# Nanobody design review: an archaeal KH type-2 domain protein

The nanobody covered a mixed surface on a KH type-2 domain-containing protein from a Candidatus Woesearchaeota archaeon. It comprised an acidic loop running into a helix, a tyrosine-rich stretch near the C-terminus, and parts of nearby strands and the N-terminus.

Target sequence: MVITLDNNSLRIMSFFKDKTGVTPSNIIINKTSYIFTVSKKDIQKAIGKNAQNIKFLQQKFKKNIIIFELGDDIETTISNFIFPVKLNSILKKGSTLSVLLSNPEDRVKLIRSPAKNTRNLKDVINHYYYNIRNIKLL

Starting nanobody: EVQLVESGGGLVQAGESLRLSCAASGSTDNILRMGWYRQPPGKQREGVAAITSNGYTTYAESVKGRFAISKANAKNTVYLQMNSLRPEDTAVYYCKVGGLTTSYWGQGTQVTVSS

This is the structural model for those sequences.
Amino acid sequence: MVITLDNNSLRIMSFFKDKTGVTPSNIIINKTSYIFTVSKKDIQKAIGKNAQNIKFLQQKFKKNIIIFELGDDIETTISNFIFPVKLNSILKKGSTLSVLLSNPEDRVKLIRSPAKNTRNLKDVINHYYYNIRNIKLL
Amino acid sequence: EVQLVESGGGLVQAGESLRLSCAASGSTDNILRMGWYRQPPGKQREGVAAITSNGYTTYAESVKGRFAISKANAKNTVYLQMNSLRPEDTAVYYCKVGGLTTSYWGQGTQVTVSS
Repeated sequence: MVITLDNNSLRIMSFFKDKTGVTPSNIIINKTSYIFTVSKKDIQKAIGKNAQNIKFLQQKFKKNIIIFELGDDIETTISNFIFPVKLNSILKKGSTLSVLLSNPEDRVKLIRSPAKNTRNLKDVINHYYYNIRNIKLL
Repeated sequence: EVQLVESGGGLVQAGESLRLSCAASGSTDNILRMGWYRQPPGKQREGVAAITSNGYTTYAESVKGRFAISKANAKNTVYLQMNSLRPEDTAVYYCKVGGLTTSYWGQGTQVTVSS
């Protein structure tokens, strides 16, 4: 199955490439954010020194910008998305995935973050993986 | 525990095709990504193609347009169709599957492409 991107998504991805020199493999668009999937080798180039590319793209698009890599399993994908917040463990019950952080105080960072938050994490997981409909932060 | 059975490797001439298969068995209800890696002679293992449970596919740049990954959900089986093979595609090909927290590797299957 091939994910089809619309003309608006392709335009945004082209601008991302022009600015960062990195072709993202995918974009997820929601009301607040553009979420770009890139390969591990390209992450630092895409972000730029001192996050300069993220800052520029945020100003240009008036959206939160997230750049992350898919992992080989869901735990790794979540760990990559929430970095630098550290993941302790996950537990799946039915279609709900519970996420426990290594430092409980970091929970506020994910709840209050405009970009790397649980709503955006849910969108990423729902986009890429079957049978996971809800994310619960413990 | 997940067990992986790979098949379909062999010796072929440049320009020919092969189809690799990897069947997963055991505790398979949480398999959420399946894919292929390869290790060319004397080189590090590299990613080739992967597919997520929602069907999102990724490919290494060197195989785009020539290789196609697909899956049969009912069989927990992933396939790699390798067309227009080149001598540089010679490698041991490894199936890899990922679930919630764990990834599993197959034993590998040799693909040799002679010029």

All structures here were predicted, and every verdict on binding was computed from their interfaces rather than measured. Numbering is sequential along each chain and follows no antibody scheme.

At the start, binder R33, Y37 and K96 converged on target D72. CDR2 lay against target Y128 to Y130, while the CDR3 backbone paired with that of target I74 and E75. Each variant was made from the current lead, initially this starting design, and compared with it.

## N30->S/R33->K/T57->I

In CDR1, N30 grazed target K92, while R33 formed a salt bridge with target D72 and a hydrogen bond to the G71 backbone. T57 in CDR2 had no lasting contact.

Predicted binding was essentially unchanged, and the changes were dropped. Binder K33 reproduced the arginine's contacts, suggesting that either long, positive side chain could serve. Binder S30 and I57 made no consistent contact, though L100 gained packing against target I74.

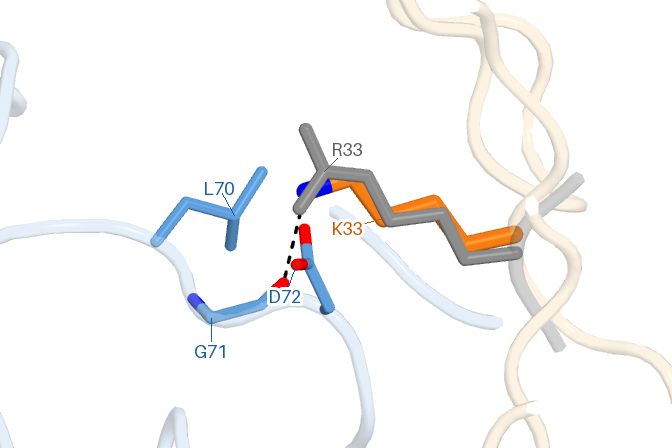
R33->K beside target L70, G71 and D72, with the old side chain in gray, the new in orange and target residues in blue. Throughout, dashed lines are the polar contacts of just the one model drawn; the text follows the consensus of the predictions, so the two can differ.

## R33->H/G55->H

This variant replaced binder R33, the salt-bridge partner of target D72, and CDR2 residue G55, which brushed target M1.

It ranked lower, and no reliable binding mode emerged. Histidine is shorter than arginine or lysine and mostly neutral, so it may have lost the salt bridge, but the glycine change could also have contributed.

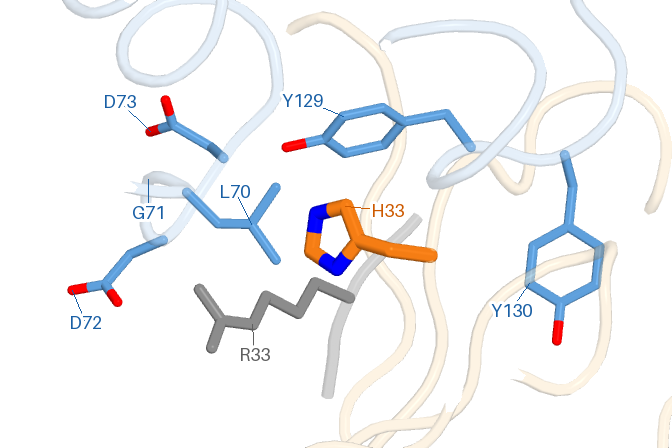
R33->H with target L70 to D73, Y129 and Y130.

## T52->S/Y56->G/T102->P

In CDR2, T52 hydrogen-bonded to the backbone of target Y128. Binder Y56 rested against target I3, N26, L70 and Y128 and hydrogen-bonded to S25. T102 in CDR3 only skimmed target D73.

The variant came out far behind in the prediction and could not be placed with confidence. Losing the aromatic ring was a plausible cause, although the proline could also have distorted CDR3.

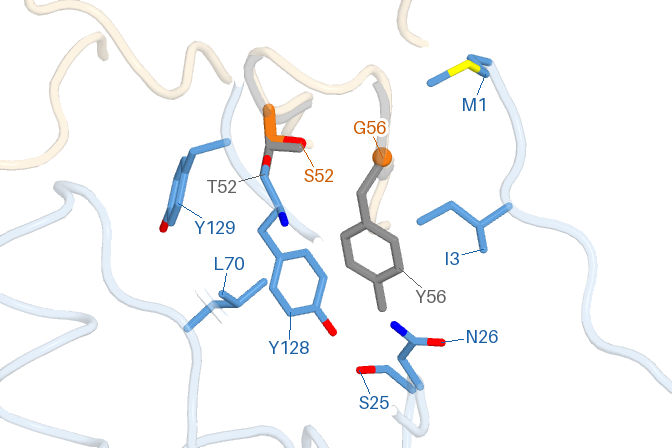
Y56->G and T52->S, overlaid on the current lead's pose, near target I3, S25, N26, L70 and Y128.

## N30->D/Y56->F

Binder N30 had only a glancing contact with target K92. Binder Y56 combined ring packing with hydrogen bonds to target S25.

Predicted binding was improved, and this variant became the current lead. Binder D30 formed a salt bridge with target K92. Binder F56 gave up the hydrogen bonds but lay against target I3, S25, N26, L70 and Y128, so the hydroxyl appeared dispensable. The new charge pair may have helped, though neither change was tested alone.

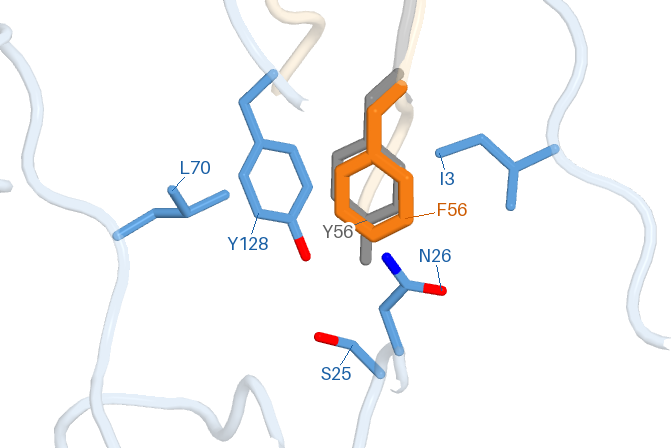
Y56->F among target I3, S25, N26, L70 and Y128.

## L32->K/N54->D

L32 in CDR1 leaned on target I74 and Y129. N54 in CDR2 made a network of hydrogen bonds to the target backbone from N126 to Y130.

The pair underperformed badly in silico, leaving the binding mode uncertain. Aspartate lacks the amide hydrogens that asparagine can donate to backbone carbonyls, and lysine would bring charge to a nonpolar contact. Either could have explained the loss.

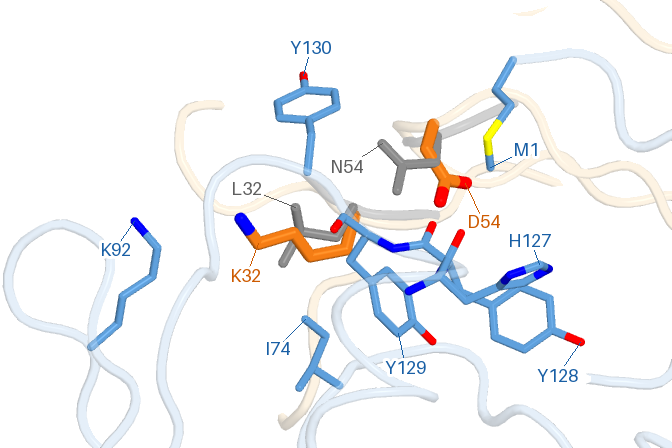
N54->D and L32->K, superimposed on the current lead's pose, with target I74, K92 and H127 to Y130.

## G55->M/G98->K/L100->Y

Binder G55 lightly touched target M1, as G98 in CDR3 did target D72 and D73. Binder L100 paired its backbone with target I74 and E75 and set its side chain against I90 and K92.

These changes were predicted to destabilize the complex severely. No dependable structure showed why, but the glycine sites may have lacked room for side chains, or tyrosine may have fitted poorly in place of leucine.

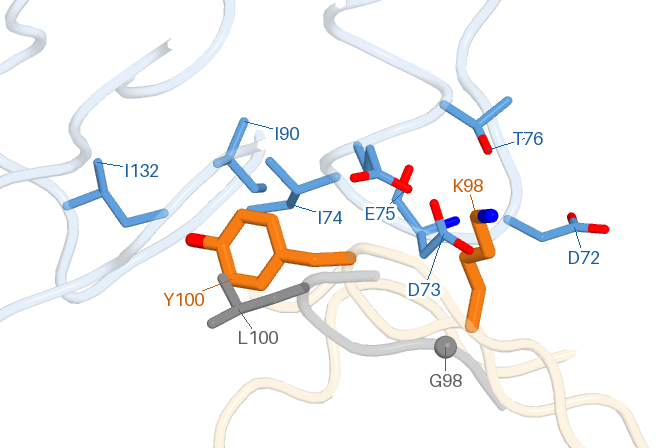
L100->Y and G98->K, placed on the current lead's pose, near target D72 to E75 and I90.

## G55->V/F56->N/T102->L

Binder F56 covered the target patch around I3, L70 and Y128. Binder G55 and T102 had marginal contacts with target M1 and D73, respectively.

The variant ranked far lower, and its position on the target was unresolved. As with glycine earlier, asparagine at position 56 probably could not replace the ring's packing, though both variants carried other changes.

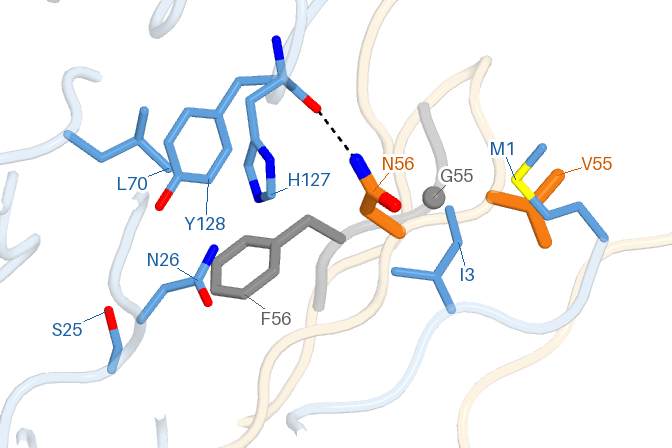
F56->N and G55->V with target M1, I3, S25, N26, L70 and Y128.

## G55->F/G98->H

Only glycines changed here: binder G55, at the edge of target M1, and binder G98, just within reach of target D72 and D73.

Predicted binding was sharply reduced, with no trustworthy arrangement of the complex. At least one of these sites therefore mattered more than its sparse contacts suggested. Glycine permits tight approaches and unusual backbone angles, and either loop may have relied on that.

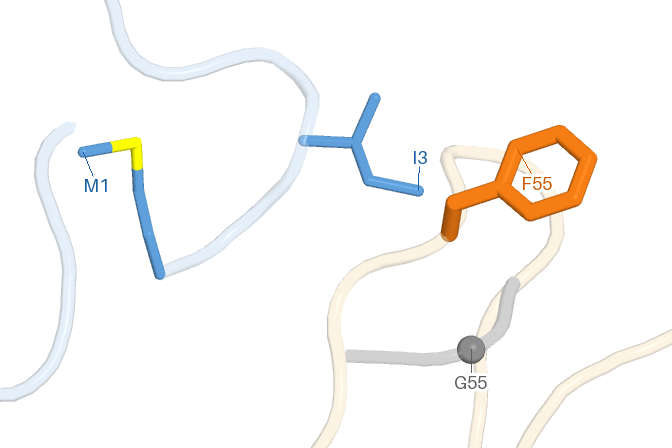
G55->F next to target M1 and I3.

## S53->D/G98->R

S53 in CDR2 sat against target Y130 and hydrogen-bonded to its backbone. Binder G98 bordered target D72 and D73.

This variant fell far behind in the prediction and yielded no clear binding mode. Arginine might seem suited to the target's aspartates, but its bulk may have outweighed any attraction. Aspartate at binder position 53 may also have been costly to bury.

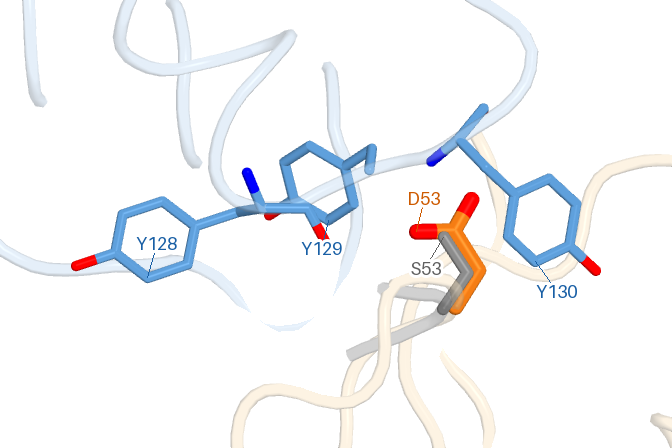
S53->D, overlaid on the current lead's pose, beside target Y128, Y129 and Y130.

## T52->I/S53->D/L100->F

Binder T52 and S53 hydrogen-bonded to the backbones of target Y128 and Y130, respectively, while the side chain of binder L100 met target I90 and K92.

In silico, the combination underperformed by a wide margin, and its contacts could not be assigned. It may have disrupted the polar face of CDR2 or crowded CDR3 with an aromatic ring.

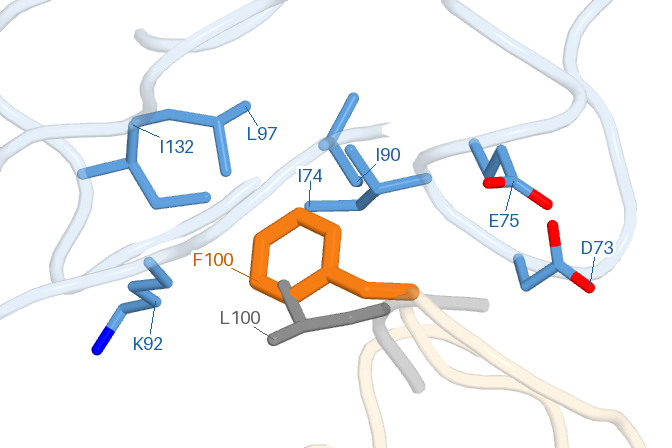
L100->F, superimposed on the current lead's pose, among target I74, E75, I90, K92 and I132.

## G55->Y/G98->N/T102->H

The original contacts were all slight: binder G55 with target M1, binder G98 with target D72 and D73, and binder T102 with target D73.

The variant ranked much lower and lacked a convincing placement. This fitted a need for glycine in one or both loops, without showing which.

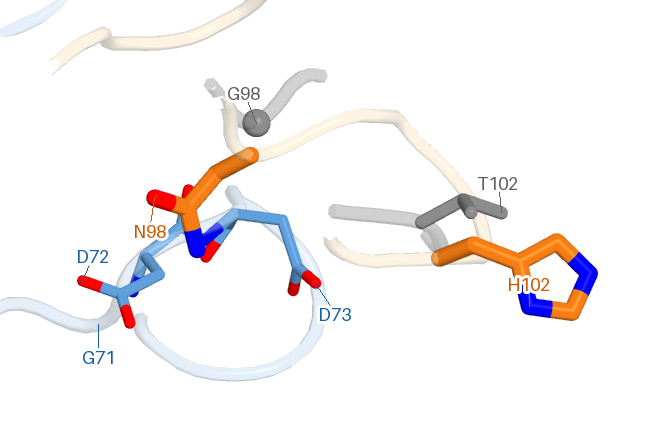
G98->N and T102->H, placed on the current lead's pose, near target G71, D72 and D73.

## L32->V/T101->S

Both changes trimmed a side chain. Binder L32 contacted target I74 and Y129, and T101 in CDR3 contacted target E75 and I90.

The variant came out far ahead in the prediction and became the current lead. Binder V32 kept the leucine's partners, while S101 left target I90 and gained a hydrogen bond to E75. That bond may have helped, but such modest differences did not fully explain so large a gain.

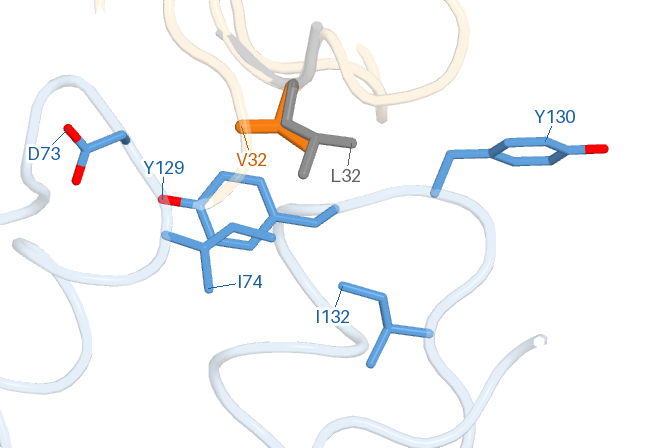
L32->V with target D73, I74, Y129, Y130 and I132.

## V32->F/L100->I/S103->I

Binder V32 touched target I74 and Y129. In CDR3, the L100 side chain rested on target K92, and S103 hydrogen-bonded to target D73.

These changes were predicted to stabilize the complex and were carried forward. Binder F32 spread across target L70, D72, D73, I74, Y128 and Y129. Binder I100 kept the backbone pairing and packed against target I74, I90 and K92, while binder I103 lay against target D72 and D73. Binder R33 also reached target L70.

Hydrogen bonds were lost from binder S53, N54 and S101 to target Y130, Y129 and E75, respectively. Broader packing probably outweighed them, although no single change could be credited.

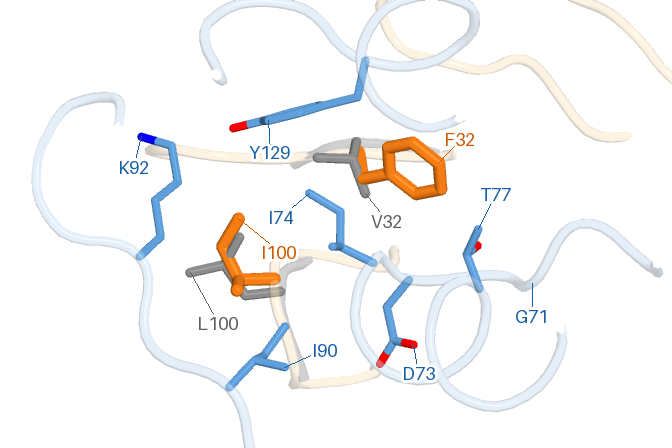
L100->I and V32->F near target D73, I74, I90, K92 and Y129.

## G99->F/S101->K

In CDR3, G99 shared a backbone hydrogen bond with target I74, and S101 lay against target E75.

Predicted binding was reduced. Both contacts survived, and binder K101 added a hydrogen bond to the backbone of target I90, but binder I103 lost its contact with target D72. The added bulk may have shifted CDR3, though the contacts offered only a partial explanation.

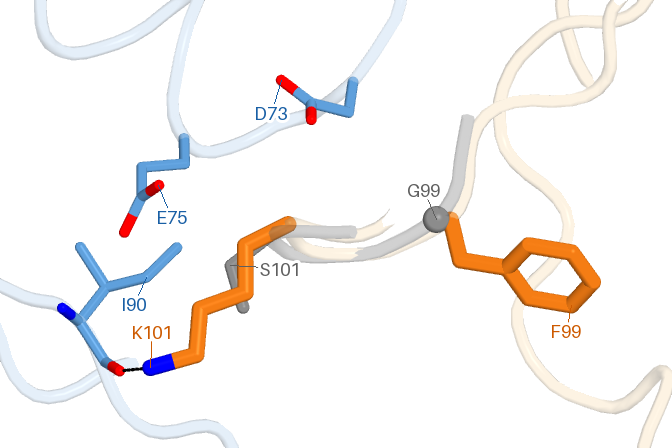
S101->K and G99->F beside target D73, E75 and I90.

## F32->Y/I100->L

Binder F32 spanned the target's acidic loop, I74, Y128 and Y129, while binder I100 packed against target I74, I90 and K92.

The variant ranked about level, so the current lead stayed. Binder Y32 contacted target I74, K92, Y129 and I132, and binder L100 stopped packing against target I74. Binder R33 lost target L70, but binder S53 and N54 recovered their hydrogen bonds to the target backbone. These gains and losses seemed to cancel.

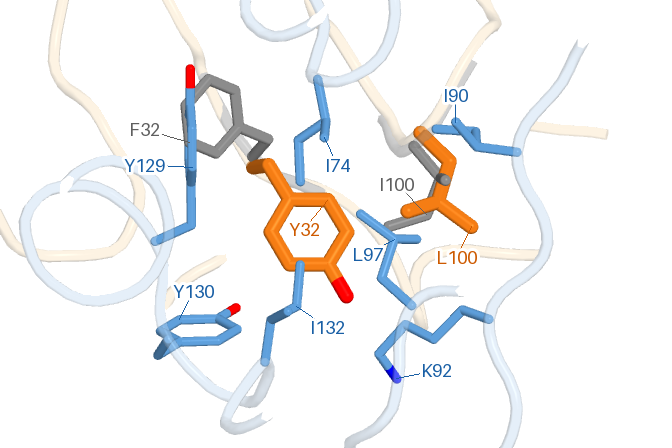
F32->Y and I100->L among target I74, I90, K92, Y129 and I132.

## Overall lead: N30->D/L32->F/Y56->F/L100->I/T101->S/S103->I

The best design came from the V32->F/L100->I/S103->I variant. It ranked far above the starting nanobody, and its interface was predicted with confidence.

Final sequence: EVQLVESGGGLVQAGESLRLSCAASGSTDDIFRMGWYRQPPGKQREGVAAITSNGFTTYAESVKGRFAISKANAKNTVYLQMNSLRPEDTAVYYCKVGGISTIYWGQGTQVTVSS

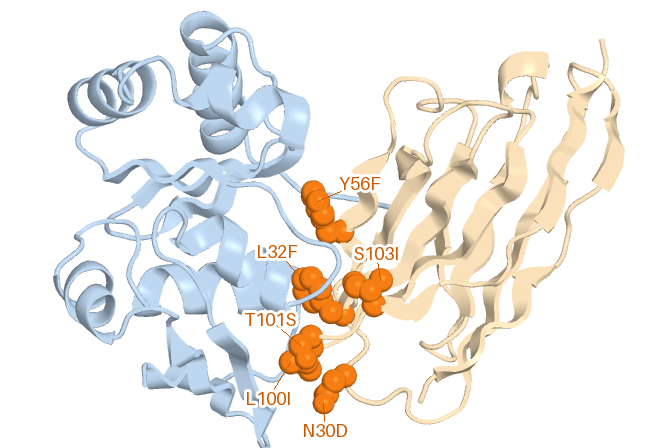
The final complex, with the target in pale blue, the binder in pale orange and side chains that differ from the start as orange spheres.

## What the predictions favored

Around target D72, the predictions favored a long, positive side chain at binder position 33, supported by binder Y37 and K96, which were never varied. Along the target's tyrosine stretch, the lead retained the small, neutral, polar T52, S53 and N54. Acidic binder D30 complemented target K92.

The favored packing came from an aromatic ring at binder position 56 and an uncharged, largely nonpolar residue at 32, where several sizes were tolerated. In CDR3, backbone pairing with target I74 and E75 went with glycine at 99, isoleucine or leucine at 100, serine at 101 and isoleucine at 103.

The predictions disfavored variants that replaced binder G55 or G98, removed the ring at 56, or placed aspartate at 53 or 54. The same held for lysine at 32, histidine at 33, aromatics at 100, and added bulk at 99 and 101. Because every variant combined changes, these cautions apply more firmly to the combinations than to any single residue.